Biochemist: One target tyrosine, the middle of three in a row, sits at the centre of this site. The target is a thioredoxin-like fold domain-containing protein from Sharpea, and the binder is a nanobody.

The target sequence is: MKKITWFYMNGCPYCRNGEKAFDEILKEHPEYKAIPISKVDERKEVAFANAHDYYYVPTLYLDEEKAYECSPQDHFDDIKQHFEEVLKKAFE

The starting nanobody is: QVQLVESGGGVVQPGRSLRLSCAASGFTENIYGMGWYRQAPGKQRELVASIRRYGVSTNYADSVKGRFTISRDNSKNTMYLQMNSLKPEDTAVYYCATEVFGYDSMEMYWGQGTQVTVSS

Predicted complex (target, then binder):
Amino acid sequence: MKKITWFYMNGCPYCRNGEKAFDEILKEHPEYKAIPISKVDERKEVAFANAHDYYYVPTLYLDEEKAYECSPQDHFDDIKQHFEEVLKKAFE
Amino acid sequence: QVQLVESGGGVVQPGRSLRLSCAASGFTENIYGMGWYRQAPGKQRELVASIRRYGVSTNYADSVKGRFTISRDNSKNTMYLQMNSLKPEDTAVYYCATEVFGYDSMEMYWGQGTQVTVSS
């Protein structure tokens, strides 16, 4: 399985939608709990976050490659669809 | 509410430089990023450059990469756009904008605009 690195920040409504979407996906696909996921608070892990090329949060990496970066136009269903696609790819 | 004031526009010859400034005031706690947008007559407003309030992340339009540099001074709540090697196609009204978290989405706040004209 590939590792997911998940950049977020507190106070971001898109990040709240990402967490809600993730919880729903795990209920639908309990096997995805086995995927190694590192959640990174970009304001606490500043040097680590700055070493990655992204602008918006949430942003998901599969191993070392950016797999999804949220757009300000993304609604809950958009975020969930992208999260599910990334989780599926990580699971193989 | 965030208040934005742009300055530094003007008329310059091709190949010259200008530096735009945007001062933010009012309630600035939830600012995510700041940016410059431009609108030429008869065209839609387009992103030129944006910068995160914290961290190092920036965005640039392809048409300005290598020529324009966005920067910020958080102690003054001020953002700058250094515009080098100006071309006639850079002629537009330039708007300062902020990206602010609302309850459910990102909201945009705009300045009044400053004219940049590049002509012989």

What surrounds that tyrosine?

Structural biologist: It is target Tyr55, numbering sequentially along each chain rather than by an antibody scheme. Binder Tyr32 in CDR1, much of CDR2 and Glu99 in CDR3 gather around it, while other CDR3 residues reach target Met9 and the stretch from Gly11 to Arg16. These structures and every change in binding are computed, not measured.

Biochemist: What happens with binder Asn59 to Asp and Phe101 to Tyr?

Structural biologist: The pair is predicted to weaken binding, so the start remains the working design. Asp59 loses asparagine's contact with target Tyr55, and the hydrogen bonds from binder Ser50 and Arg52 to that residue go too. Tyr101 trades target Gly11 for Tyr14. Either edit could be responsible.

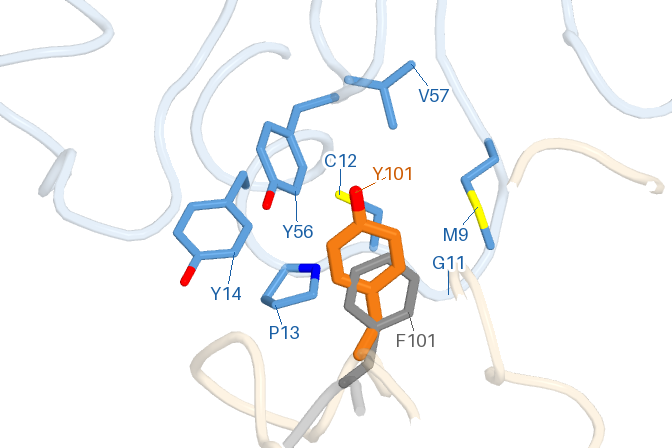
Phe101 to Tyr, with the old side chain gray, the new one orange, and target residues including Met9, Cys12, Pro13 and Tyr14 blue. In every panel, a dashed line is a polar contact in that particular model; the text counts only contacts that most of the models share.

Biochemist: And binder Gly55 to Lys with Glu99 to Leu?

Structural biologist: Predicted binding weakens, and neither is kept. Lys55 adds hydrogen bonds to the backbone of target His52 and Tyr54, but leucine cannot make glutamate's bonds to target Tyr55 and Tyr56. Binder Tyr32 and Met106 also lose contacts, so the losses may outweigh the gain.

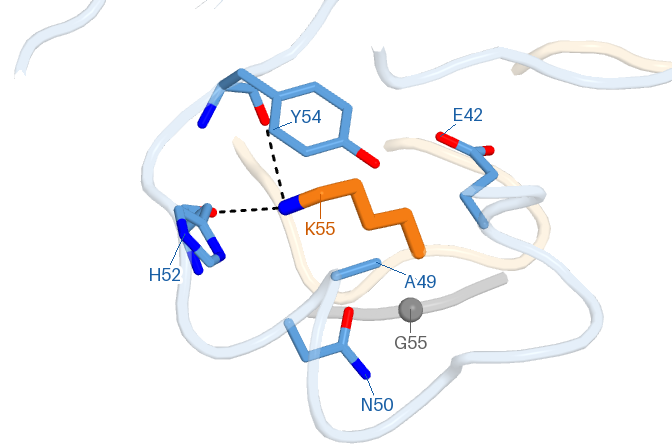
Gly55 to Lys beside target Asn50, His52 and Tyr54.

Biochemist: How about Tyr32 to Leu and Glu99 to Ile in the binder?

Structural biologist: This variant is predicted to weaken binding greatly and is dropped. Tyr32 lies against target Met9, Tyr55 and Tyr56, and Glu99 bonds to both tyrosines. The edited binder cannot be placed reliably, so blaming the missing ring and carboxylate is only an inference.

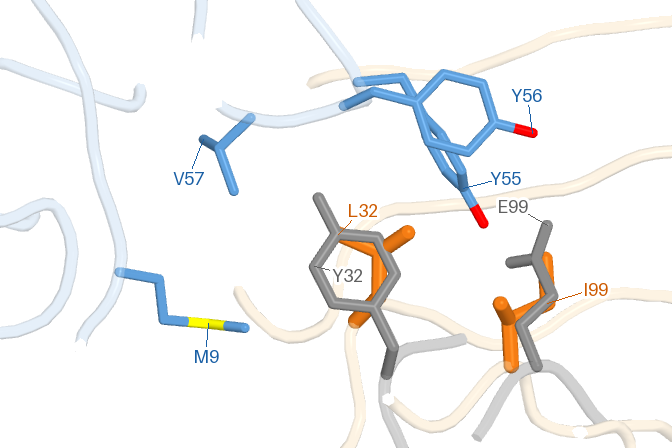
Tyr32 to Leu and Glu99 to Ile, with target Met9, Tyr55, Tyr56 and Val57.

Biochemist: What do binder Asn30 to Ser and Asn59 to Gln do?

Structural biologist: They are predicted to strengthen binding, and both enter the working design. Position 30 in CDR1 has no stable target contact either way, and Gln59 rests on target Tyr55 as asparagine does. The contacts don't explain the gain.

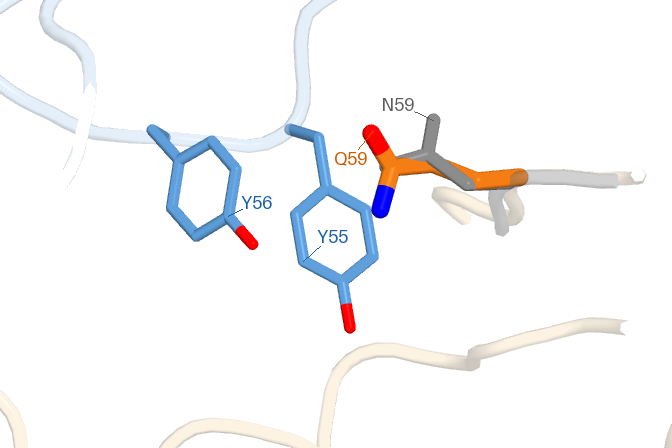
Asn59 to Gln near target Tyr55 and Tyr56.

Biochemist: In CDR2, what about Ile51 to Leu with Arg52 to Leu?

Structural biologist: Modelled binding is much weaker, so both are discarded. Ile51 only grazes the target, whereas Arg52 forms a salt bridge with target Glu42, lies against Tyr55 and bonds to its backbone. No dependable structure emerges. Losing arginine seems the likelier cause, though it isn't isolated.

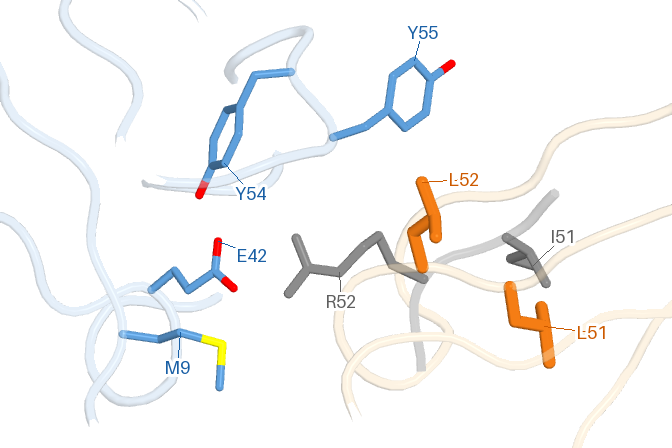
Arg52 to Leu and Ile51 to Leu, with target Glu42 and Tyr55.

Biochemist: And in CDR1, Thr28 to Ile with Tyr32 to Phe?

Structural biologist: Binding is expected to strengthen, and both carry forward. Position 28 has no lasting target contact before or after. Phe32 keeps the ring against target Met9, Tyr55 and Tyr56 but gives up the backbone hydrogen bonds to Tyr55 and Val57. Target Tyr55 also loses its packing with binder Ser50 and its bond to Glu99. The hydroxyl at 32 looks dispensable, though these losses don't account for an improvement.

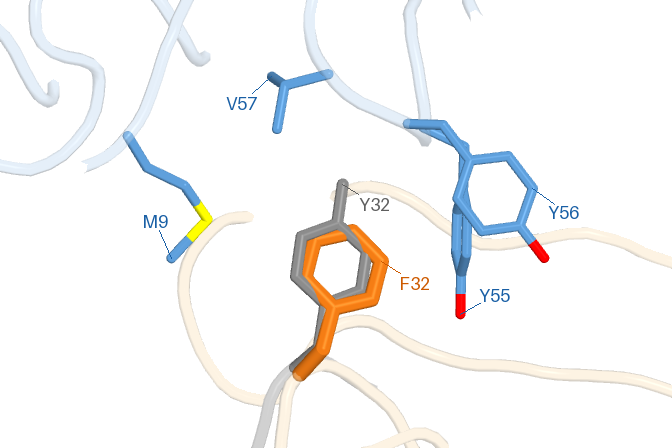
Tyr32 to Phe among target Met9, Tyr55, Tyr56 and Val57.

Biochemist: What comes of Phe101 to His and Gly102 to Asp in CDR3?

Structural biologist: A large predicted weakening, which leaves the working design unchanged. Phe101 covers target Met9 and Gly11 through Tyr14, while Gly102 brushes Pro13. The new arrangement is uncertain, but polar side chains plausibly suit this largely nonpolar patch poorly.

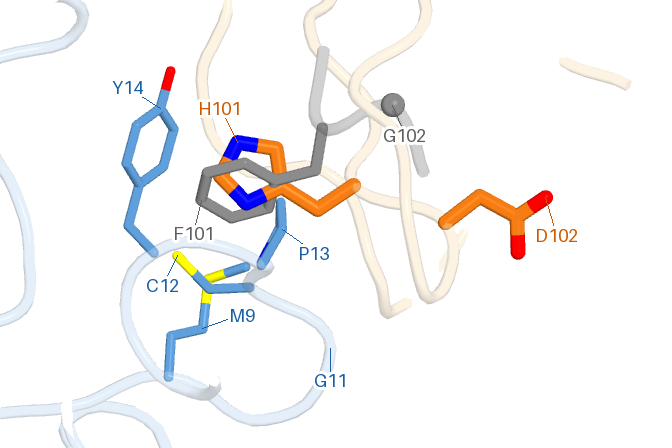
Phe101 to His and Gly102 to Asp, with target Met9, Cys12 and Pro13.

Biochemist: And binder Gly102 to Ile alone?

Structural biologist: That is predicted to weaken binding, so glycine stays. The faint contact with target Pro13 disappears, although binder Glu99 regains its bond to target Tyr55. The loop may need glycine's flexibility or small size.

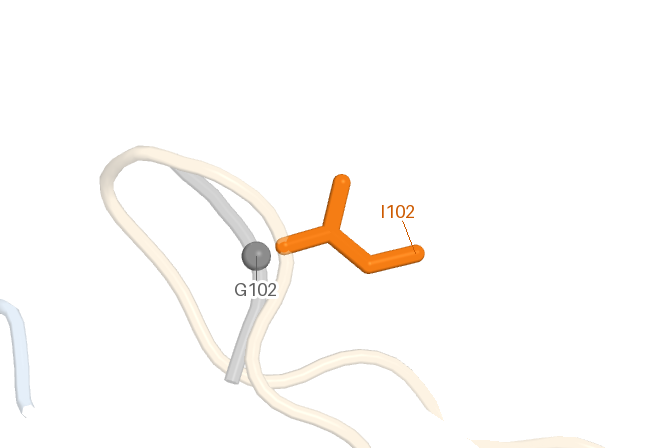
Gly102 to Ile, with no target residue near enough to draw.

Biochemist: What about Gly33 to Ser in CDR1?

Structural biologist: Computed binding strengthens, and Ser33 joins the working design. Glycine scarcely reaches target Tyr55, whereas serine sits against it, perhaps filling a small gap. That comes despite binder Ile51 losing a backbone bond to Tyr55 and Phe101 losing contact with target Tyr14.

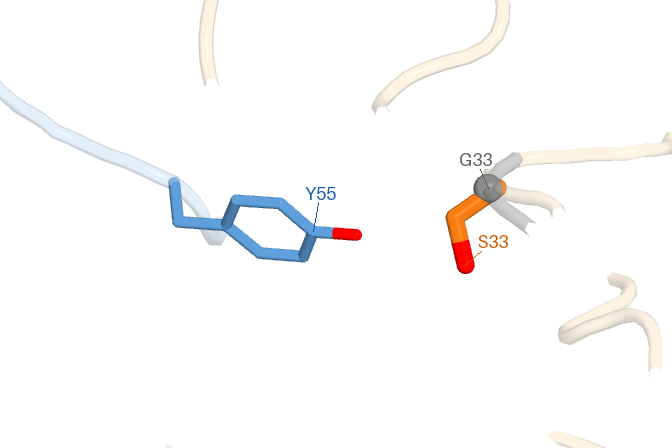
Gly33 to Ser beside target Tyr55.

Biochemist: How do binder Glu99 to Leu and Met106 to Leu fare?

Structural biologist: They are predicted to weaken binding sharply and are set aside. Leu106 retains methionine's packing and backbone bond with target Tyr14 but exchanges Tyr56 for Pro72. Leu99 loses glutamate's hydrogen bond and packing with Tyr56. Abandoning that tyrosine probably costs more than a new bond from binder Ser33 to target Tyr55 returns.

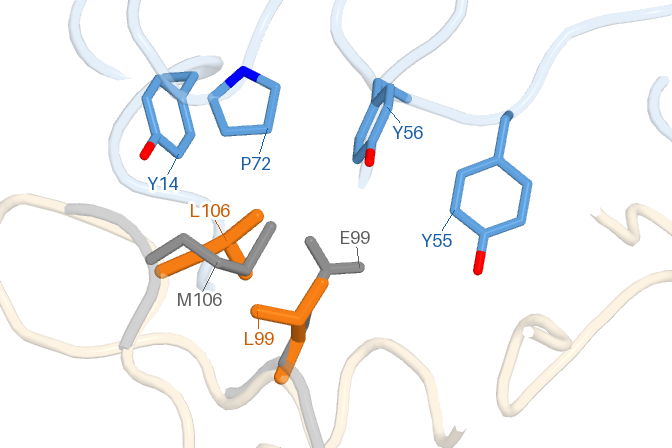
Met106 to Leu and Glu99 to Leu, with target Tyr14, Tyr55, Tyr56 and Pro72.

Biochemist: And Ser50 to Thr with Tyr54 to Thr, both in the binder's CDR2?

Structural biologist: The prediction is weaker binding, so neither stays. Thr50 preserves the hydrogen bond to target Tyr55. Thr54 loses the ring's contact with target Arg43 and only skims Glu42, while binder Phe101 slips off target Gly11. The lost ring is a reasonable suspect, since aromatics pack well against arginine.

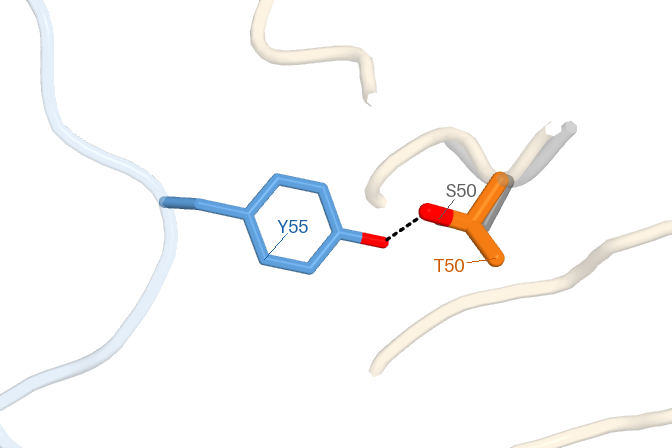
Ser50 to Thr beside target Tyr55.

Biochemist: What does binder Phe32 to Val do?

Structural biologist: By itself it greatly weakens predicted binding, so Phe32 remains. There is no trustworthy placement, but valine is probably too short to span target Met9, Tyr55 and Tyr56 as the ring does. A need for an aromatic here also fits the leucine variant.

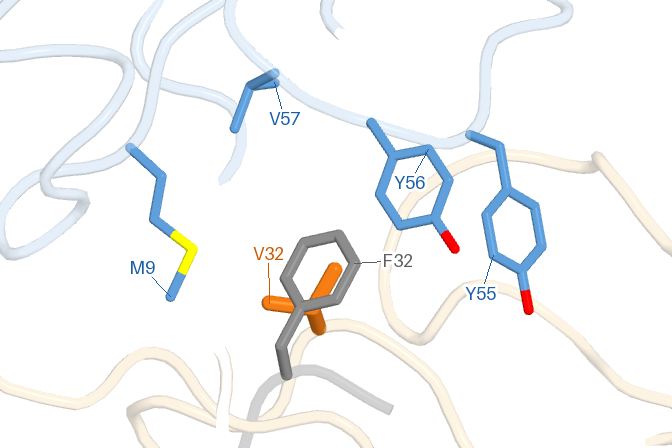
Phe32 to Val with target Met9, Tyr55, Tyr56 and Val57.

Biochemist: How about binder Arg52 to Phe and Met106 to Tyr?

Structural biologist: Binding is expected to weaken markedly, and both are rejected. Phenylalanine cannot replace the salt bridge to target Glu42, and tyrosine may fit poorly where methionine meets target Tyr14 and Tyr56. With the complex unresolved and the edits paired, both explanations are tentative.

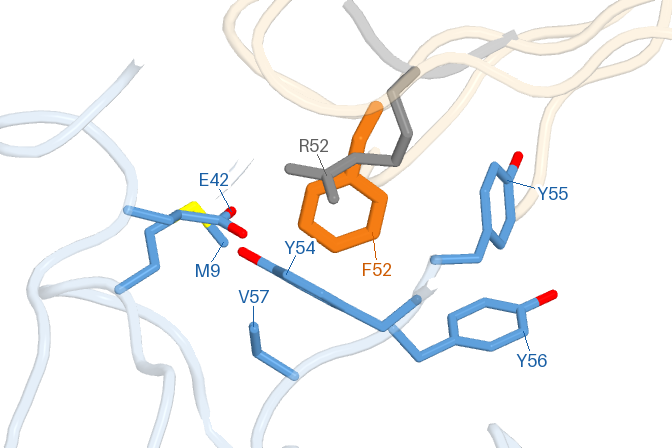
Arg52 to Phe near target Glu42, Tyr54 and Tyr55.

Biochemist: And Ser57 to Tyr in CDR2?

Structural biologist: It is predicted to weaken binding severely, so serine is retained. Ser57 bonds to the backbone of target Tyr54 and touches Tyr55. Tyr57 lies against both and hydrogen-bonds to target Ala49, Asn50 and Tyr54, though no longer to Tyr54's backbone. The added contacts don't explain the result; perhaps the bulk strains a close fit.

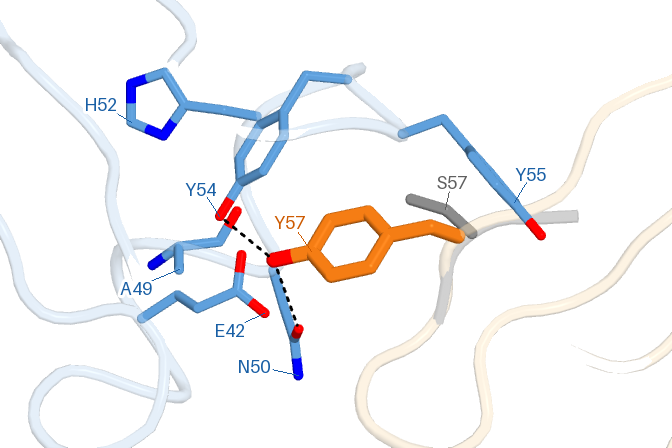
Ser57 to Tyr among target Ala49, Asn50, Tyr54 and Tyr55.

Biochemist: What about binder Val56 to Ser with Gln59 to Asn?

Structural biologist: Much weaker binding is predicted, and neither is adopted. Ser56 keeps only a trace of valine's contact with target Asn50, while Asn59 still meets target Tyr55. Lost packing may matter, but so may undoing the earlier edit at 59.

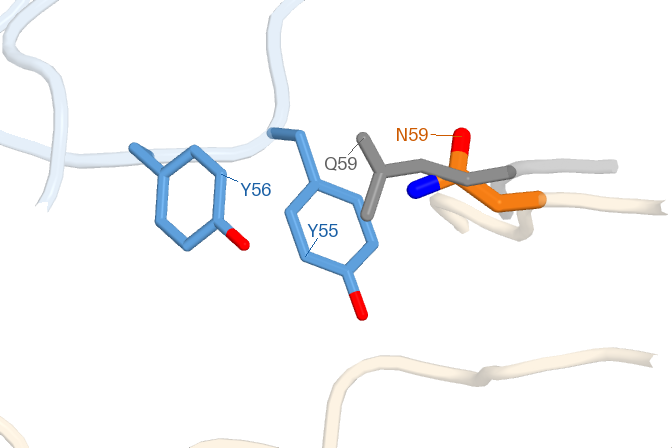
Gln59 to Asn near target Tyr55 and Tyr56.

Biochemist: And binder Tyr54 to Gly with Phe101 to Tyr?

Structural biologist: Together they greatly weaken modelled binding, so the working design stands. Gly54 gives up the contact with target Arg43, and Tyr101 again swaps target Gly11 for Tyr14. Both echo earlier setbacks, but neither edit appears alone.

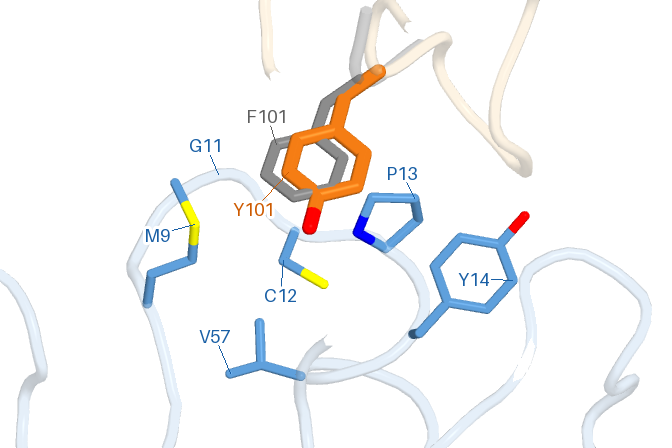
Phe101 to Tyr with target Met9, Gly11, Cys12, Pro13 and Tyr14.

Biochemist: Which design is best overall?

Structural biologist: The one carrying Thr28 to Ile, Asn30 to Ser, Tyr32 to Phe, Gly33 to Ser and Asn59 to Gln. It is predicted to bind far more strongly than the start, with a confidently modelled interface.

Its sequence is: QVQLVESGGGVVQPGRSLRLSCAASGFIESIFSMGWYRQAPGKQRELVASIRRYGVSTQYADSVKGRFTISRDNSKNTMYLQMNSLKPEDTAVYYCATEVFGYDSMEMYWGQGTQVTVSS

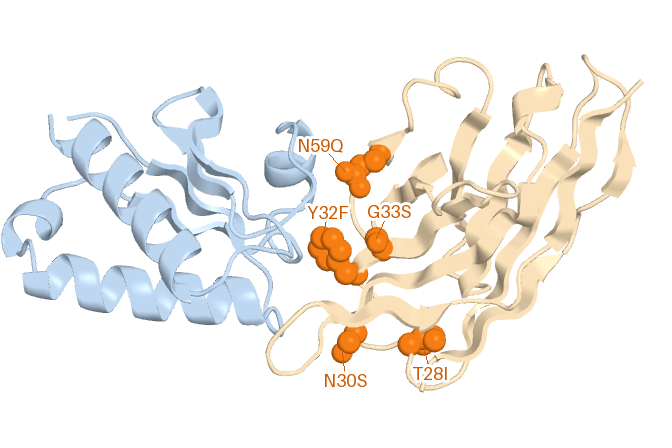
The whole final complex, with the target pale blue, the binder pale orange and side chains that differ from the start as orange spheres.

Biochemist: So what does this target want from a binder?

Structural biologist: The predictions favor enclosing target Tyr55 with an aromatic ring at binder position 32, small serines at 33, 50 and 57, glutamine at 59, and Arg52, which also pairs with target Glu42. Binder Glu99 and Met106 hold target Tyr56, and Phe101, followed by glycine, covers the patch around target Cys12 and Pro13. Binder Tyr54 and Val56 add packing against target Arg43 and Asn50.

The clearest things to avoid, from single edits, are valine at 32 and bulk at 57 or 102. Paired edits also argue against hydrophobic replacements for Arg52 or Glu99, more polar rings at 101, and smaller side chains at 54 or 56. Extra hydrogen bonds alone do not ensure stronger predicted binding.